# Shaping a minibinder for a Bacteroidales DNA-binding protein

This site poses a mixed chemical problem. Its strands present backbone groups that need hydrogen-bond partners, while its side chains range from oily ones that favor burial to charged ones that favor water or an opposite charge. The target is a DNA-binding protein from Bacteroidales, possibly a single domain of it, and the binder is a 64-residue minibinder.

Target sequence: MPRRKQLTFKIKDLRCAQYLIAELSQLPQLANFDMTSIEISIKENRPAPKIIKKDIDVLIDRLQRGFSANKHTLTQLNGRYLVTNTHLSKWMRTTPASVNKWIKDGLIKPCQDPHVCFDYFNVDEVTEQLRNQKQ

Starting binder: SPPRIVKAELILDGKTTELDIVNRKVVFKIKKDQTEFELNLIDENGKIITTLDPGSILRIIIDD

Every structure and every effect on binding described here comes from computer prediction, not from measurement. Each step mutates the binder and compares the variant with the parent sequence, meaning the best design so far.

## 1. Position 55

Does mutating glycine 55 to tryptophan give a variant that outperforms the parent sequence?

No, it is predicted to underperform. Binder Gly55 sits in a loop, just grazing target Lys43, and the variant has no reliable bound structure. A bulky ring may not suit this loop, though the contacts do not establish why. Glycine stays.

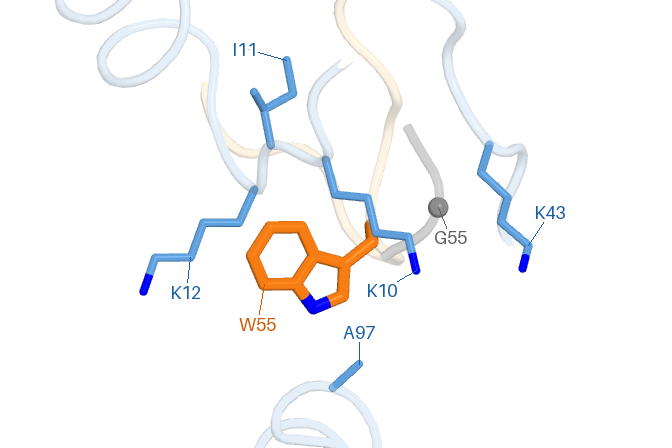
Glycine 55 to tryptophan, with the old residue in gray, the new in orange, and target Lys10, Ile11, Lys12, Lys43 and Ala97 in blue. Each close-up shows one of several predicted models, with close polar atoms joined by dashes; some don't hold up in repeat predictions, and the text doesn't count them.

## 2. Positions 28, 57 and 59

Is affinity gained or lost with phenylalanine 28 to tyrosine, isoleucine 57 to lysine and arginine 59 to isoleucine?

Predicted affinity falls, and the parent sequence stands. All three binder residues pair their strand backbones with the target. Binder Phe28 also rests on target Ile38, and binder Arg59 forms a salt bridge with target Glu39. Isoleucine cannot make that bridge, but the variant's placement is uncertain and no mutation can be blamed alone.

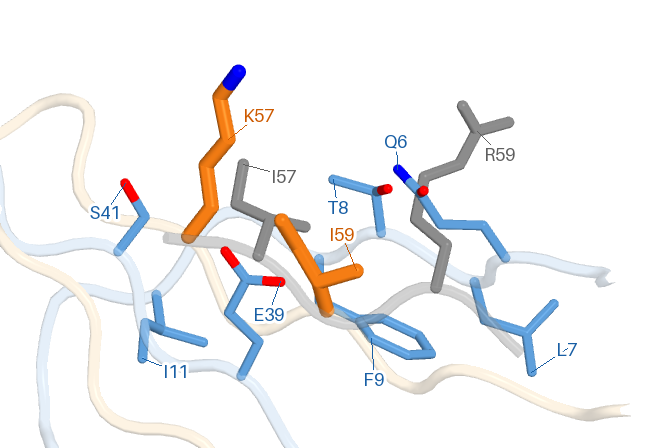
Arginine 59 to isoleucine and isoleucine 57 to lysine, near target Gln6, Thr8, Glu39 and Ser41.

## 3. Position 56

Suppose we mutate serine 56 to leucine: is binding predicted to drop?

Yes, it is predicted to drop, so serine remains. From its loop, binder Ser56 hydrogen-bonds to the backbones of target Ile11 and Lys43. Leucine adds bulk and lacks a hydroxyl, which may be why no dependable complex emerges.

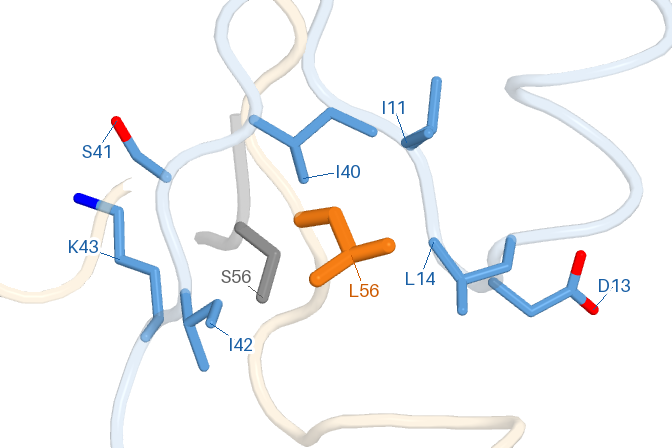
Serine 56 to leucine, beside target Ile11, Ser41, Ile42 and Lys43.

## 4. Positions 25, 28 and 59

What do lysine 25 to tyrosine, phenylalanine 28 to tyrosine and arginine 59 to glutamine do to the interaction?

They greatly loosen the modelled interaction and are dropped. Binder Lys25 and Arg59 both reach from strands to form salt bridges with target Glu39. Removing both charges is a plausible cost, although the added hydroxyl near target Ile38 may also matter. The variant's own contacts are unresolved.

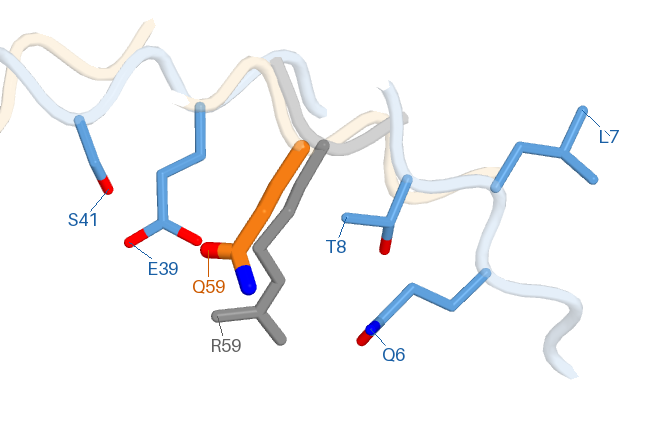
Arginine 59 to glutamine, overlaid on the parent pose near target Gln6, Thr8 and Glu39.

## 5. Position 56

Is it fair to say that serine 56 to glutamate improves on the parent sequence?

No, it is expected to bind less well and is not kept. Glutamate might seem a good match for nearby target Lys43, but the serine bonds to that residue's backbone. A longer side chain probably fits this arrangement poorly, though the variant cannot be placed with confidence.

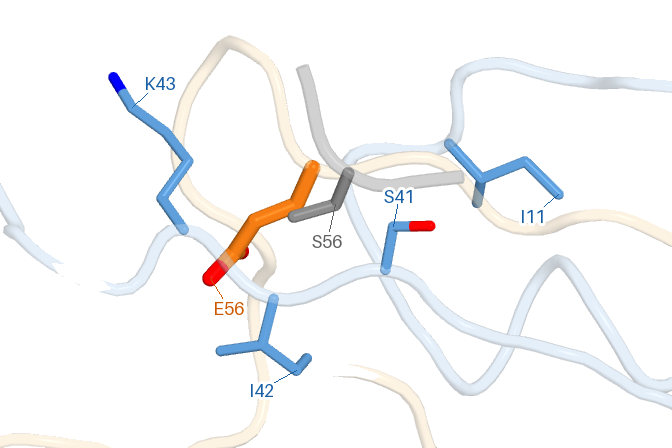
Serine 56 to glutamate, with target Ile11, Ser41, Ile42 and Lys43.

## 6. Position 56

Does the binder gain or lose affinity with serine 56 to lysine?

It loses a great deal of predicted affinity, and serine again stays. No clear binding mode appears. Oily, acidic and basic replacements all fall short, which suggests a size limit between target Ile11 and Lys43. Repulsion from the target lysine could add to the penalty here.

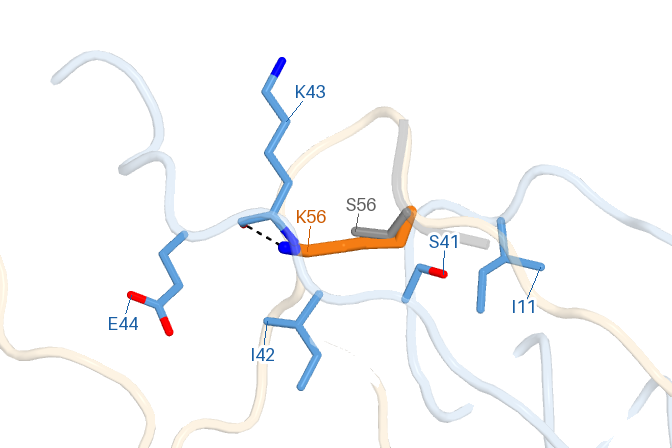
Serine 56 to lysine, near target Ile11, Lys43 and Glu44.

## 7. Position 62

If we mutate isoleucine 62 to phenylalanine, is binding expected to drop?

No, it is predicted to rise sharply, and this variant becomes the parent sequence. This strand position keeps its backbone hydrogen bond to target Lys5. Isoleucine lies against target Phe33 and Met35, whereas phenylalanine reaches target Leu7, Leu30 and Phe33. The larger ring seems to fill this hydrophobic patch better, even though binder Ile60 loses contact with target Ile38.

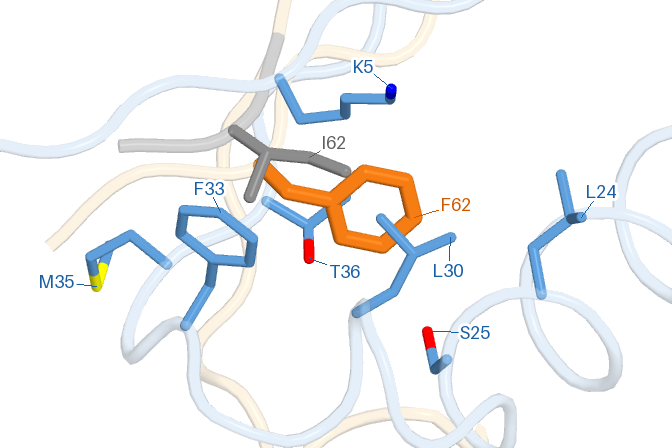
Isoleucine 62 to phenylalanine, with the old binder overlaid on the new pose near target Leu24, Leu30, Phe33 and Met35.

## 8. Positions 53, 59 and 62

How does the interaction respond to aspartate 53 to tyrosine, arginine 59 to glutamine and phenylalanine 62 to aspartate?

It is predicted to loosen severely, so the parent sequence is unchanged. Binder Asp53, in a loop, only brushes the target. The other mutations remove the salt bridge to target Glu39 and put a charge where the ring meets target Leu7, Leu30 and Phe33. Either could be costly, but they arrive together and yield no trustworthy complex.

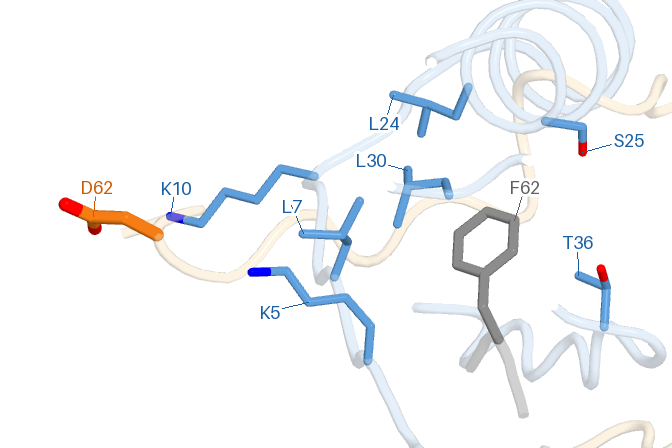
Phenylalanine 62 to aspartate, overlaid on the parent pose near target Leu7, Leu24 and Leu30.

## 9. Positions 24, 27 and 29

Do arginine 24 to lysine, valine 27 to serine and lysine 29 to glutamine together outperform the parent sequence?

Yes, predicted binding improves, and all three are carried forward. In its loop, binder Lys24 keeps the backbone bond to target Ile42 and adds a salt bridge to target Glu44. On the adjoining strand, binder Gln29 meets target Met35 and hydrogen-bonds to target Ser37, where lysine hardly engages.

Against this, binder Ser27 largely gives up valine's contact with target Glu39, and binder Lys25 loses its salt bridge to the same residue. The gain belongs to the set as a whole.

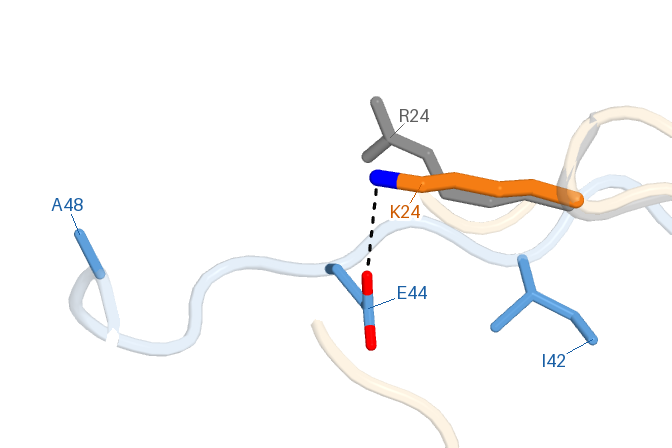
Arginine 24 to lysine, with target Ile42, Glu44 and Ala48.

## 10. Position 25

Does lysine 25 to alanine raise or lower affinity?

It lowers predicted affinity steeply, and lysine is retained. Although its salt bridge is absent in this parent, binder Lys25 still lies across target Glu39 and Ser41. Alanine gives no settled complex, suggesting that the packing of the long side chain matters in itself.

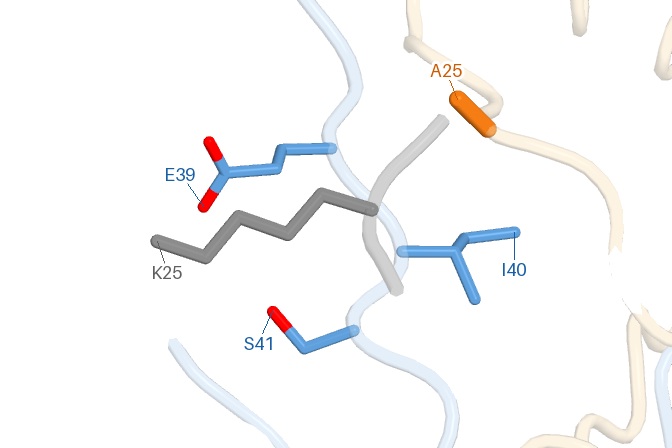
Lysine 25 to alanine, overlaid on the parent pose beside target Glu39, Ile40 and Ser41.

## 11. Positions 30, 38 and 55

With isoleucine 30 to leucine, glutamate 38 to aspartate and glycine 55 to asparagine, is binding predicted to drop?

Yes, a large drop is predicted, and none is kept. Binder Ile30 nestles against target Thr36 and Ile38, and binder Glu38 forms a salt bridge with target Arg15. Altered branching or shorter reach on these strands could hurt, as could losing the loop glycine. The variant's structure is too uncertain to tell.

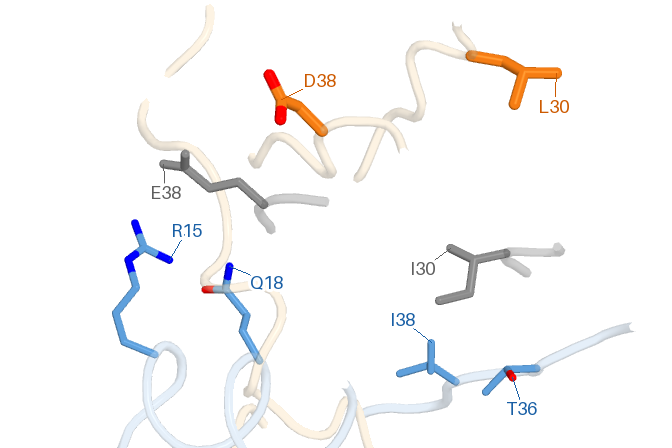
Isoleucine 30 to leucine and glutamate 38 to aspartate, overlaid on the parent pose with target Arg15, Gln18, Thr36 and Ile38.

## 12. Positions 12, 20 and 63

What happens to the interaction with leucine 12 to isoleucine, aspartate 20 to proline and aspartate 63 to tyrosine?

It is predicted to tighten, and all three join the parent sequence. Binder positions 12 and 20 make no lasting target contact before or after. Binder Tyr63 keeps the strand's backbone bonds to target Asp34 and Met35 and adds packing against target Met35, Thr36 and Ser37, while binder Gln29 loses its hydrogen bond to target Ser37. The ring may help, but this step does not isolate it.

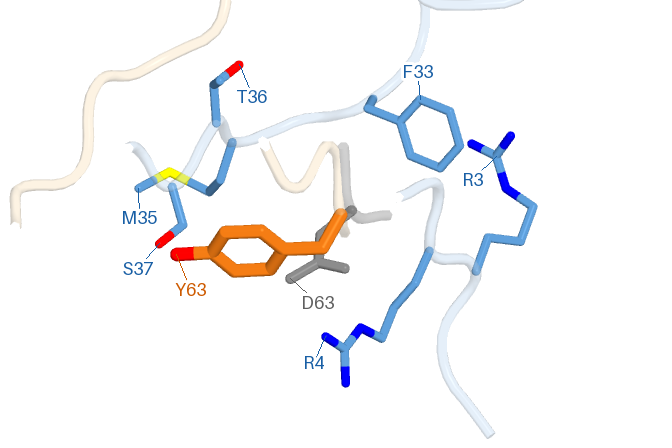
Aspartate 63 to tyrosine, near target Arg4, Met35, Thr36 and Ser37.

## 13. Positions 28, 31 and 41

Do phenylalanine 28 to valine, lysine 31 to arginine and leucine 41 to phenylalanine improve on the parent sequence?

No, computed binding is far weaker, and these strand mutations are discarded. Binder Val28 still touches target Ile38, and binder position 31 stays peripheral. Binder Phe41 trades target Leu14 for Ile40. Contacts with target Gln18, Ala22 and Glu39 are lost elsewhere, so resizing the hydrophobic side chains may disturb the wider fit.

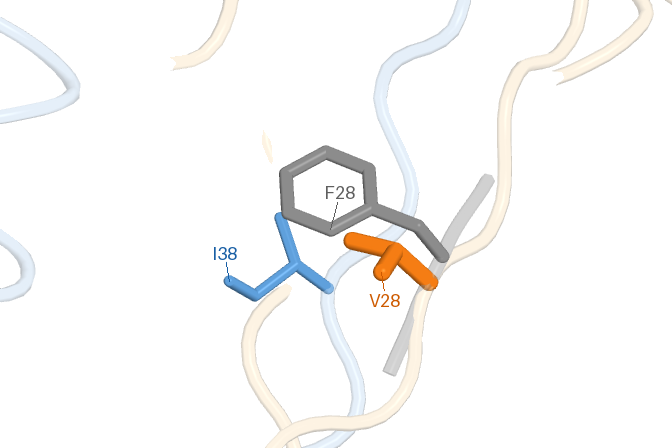
Phenylalanine 28 to valine, beside target Ile38.

## 14. Positions 30, 56 and 62

Is affinity gained or lost with isoleucine 30 to lysine, serine 56 to valine and phenylalanine 62 to valine?

Much predicted affinity is lost, so the parent sequence stands. In this parent, binder Phe62 sits among target Leu24, Ser25, Leu30, Phe33 and Thr36, a space valine probably underfills. The variant also brings a charge toward target Ile38 and removes the loop serine. It finds no convincing placement, and any of these changes may contribute.

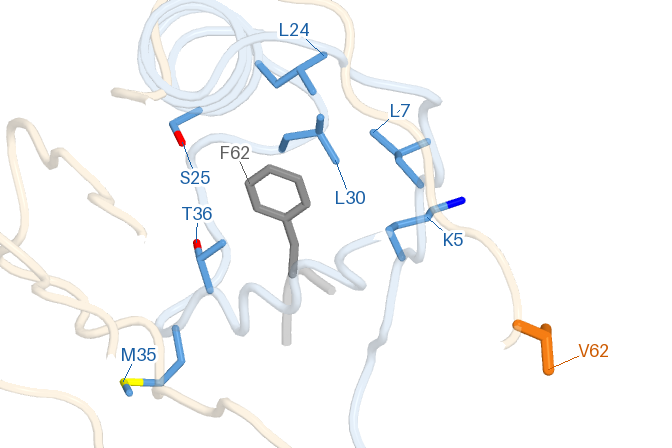
Phenylalanine 62 to valine, overlaid on the parent pose near target Leu24, Ser25, Leu30 and Thr36.

## 15. Position 54

Suppose we mutate proline 54 to asparagine: should binding drop?

No, it is predicted to stay about level, and proline is kept. This loop residue only skims target Lys43, and asparagine likewise skims target Lys12 and Lys43. Binder Leu39 loses a backbone hydrogen bond to target Gln18, with little apparent cost.

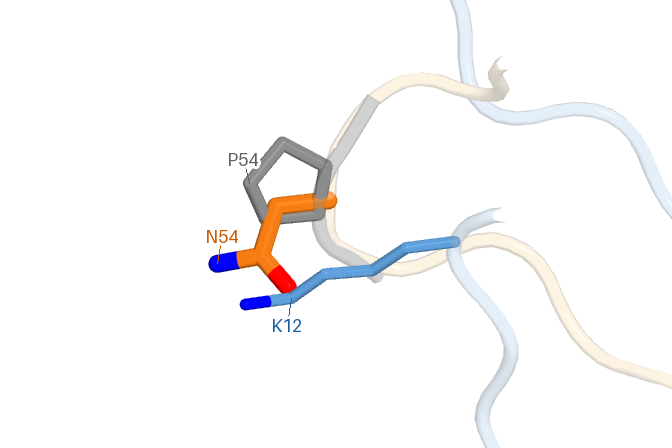
Proline 54 to asparagine, near target Lys12.

## 16. Position 39

What does leucine 39 to serine do to the interaction?

It greatly loosens the predicted interaction, so leucine stays. Binder Leu39 uses its strand backbone to hydrogen-bond with target Arg15 and Gln18. Serine could do the same, so these contacts do not explain why the variant lacks a reliable pose. Leucine may instead support the binder's own fold.

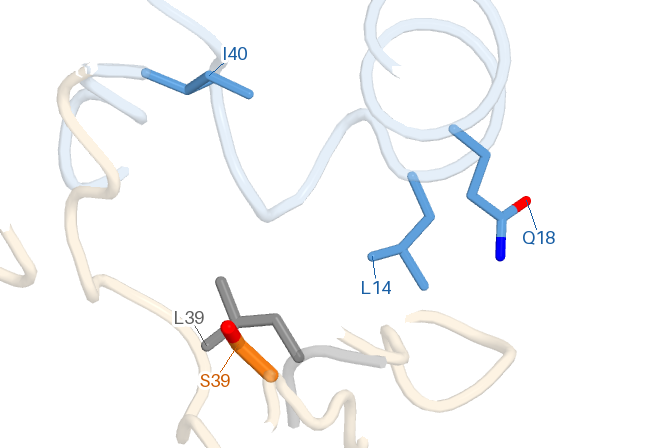
Leucine 39 to serine, with target Leu14, Gln18 and Ile40.

## 17. Position 63

Does tyrosine 63 to aspartate outperform the parent sequence?

No, it is predicted to underperform, and tyrosine remains. Aspartate keeps the backbone bonds and touches target Arg4, but gives up packing on target Met35, Thr36 and Ser37. Because binder Ile12 and Pro20 stay in place, this reversal isolates a benefit from tyrosine, probably through its ring.

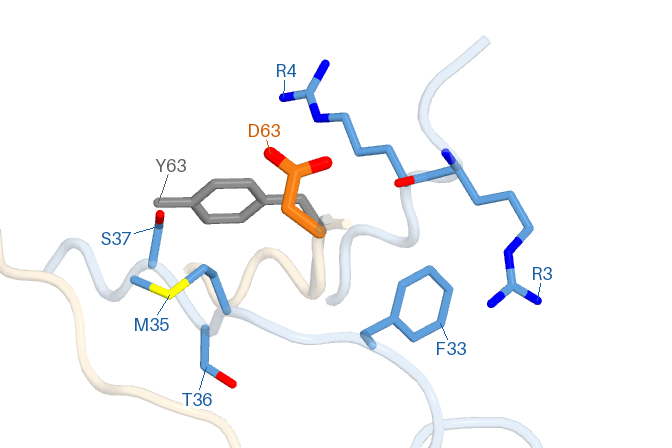
Tyrosine 63 to aspartate, near target Arg4, Met35, Thr36 and Ser37.

## 18. Positions 2, 38 and 56

Does affinity rise or fall with proline 2 to glutamate, glutamate 38 to tyrosine and serine 56 to glutamate?

Predicted affinity falls sharply, and the variant is set aside. Binder Glu2 extends its loop's contact from target Arg46 through Pro49, and binder Glu56 gains a salt bridge to target Arg46. However, Glu56 lacks serine's backbone bond to target Ile11, and binder Tyr38 cannot keep the salt bridge to target Arg15. The new contacts apparently fail to repay the losses.

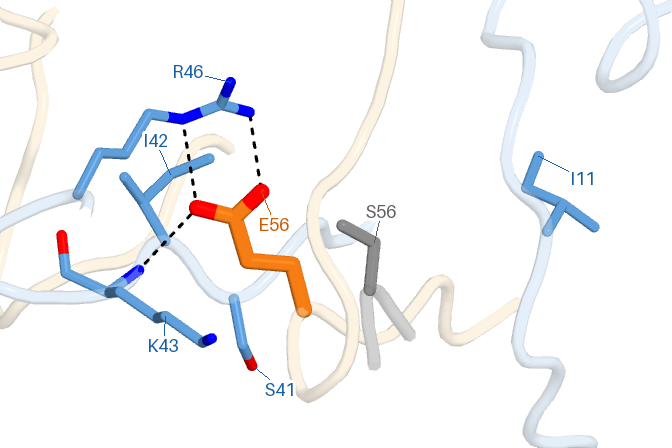
Serine 56 to glutamate, with target Ile11, Ile42, Lys43 and Arg46.

## The best design and what this target favors

The best design comes from step 12 and includes the mutations of steps 7 and 9. It is predicted to bind far better than the starting binder, with a confidently modelled interface.

Final binder: SPPRIVKAELIIDGKTTELPIVNKKVSFQIKKDQTEFELNLIDENGKIITTLDPGSILRIIFYD

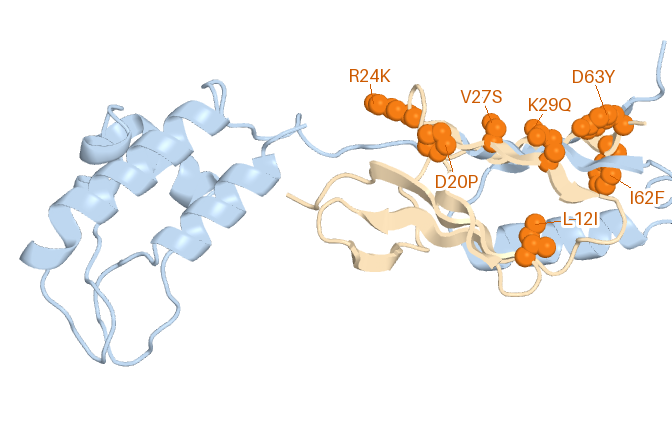
The final complex, with the target in pale blue, the binder in pale orange and side chains that differ from the start as orange spheres.

The predictions favor a binder whose backbone pairs with the target's strands, mainly through binder residues 24 to 30 and 56 to 64. Hydrophobic side chains at binder positions 28, 30, 41, 58 and 60 pack alongside these bonds. The clearest individual gains are aromatic: binder Phe62 in the patch around target Leu30 and Phe33, and binder Tyr63 across target Met35 to Ser37.

They also favor keeping the binder's small Ser56, long Lys25, hydrophobic Leu39 and flexible Gly55. Binder Arg59 opposite target Glu39 and binder Glu38 opposite target Arg15 look worth preserving, although that evidence comes only from combined mutations, as does the support for binder Lys24, Ser27 and Gln29. Binder position 54 tolerates asparagine.

The predictions disfavor bulk at binder positions 55 and 56 and short side chains at 25 and 39. Less certainly, they disfavor charge at the hydrophobic positions 30 and 62, and new salt bridges gained at the expense of backbone pairing.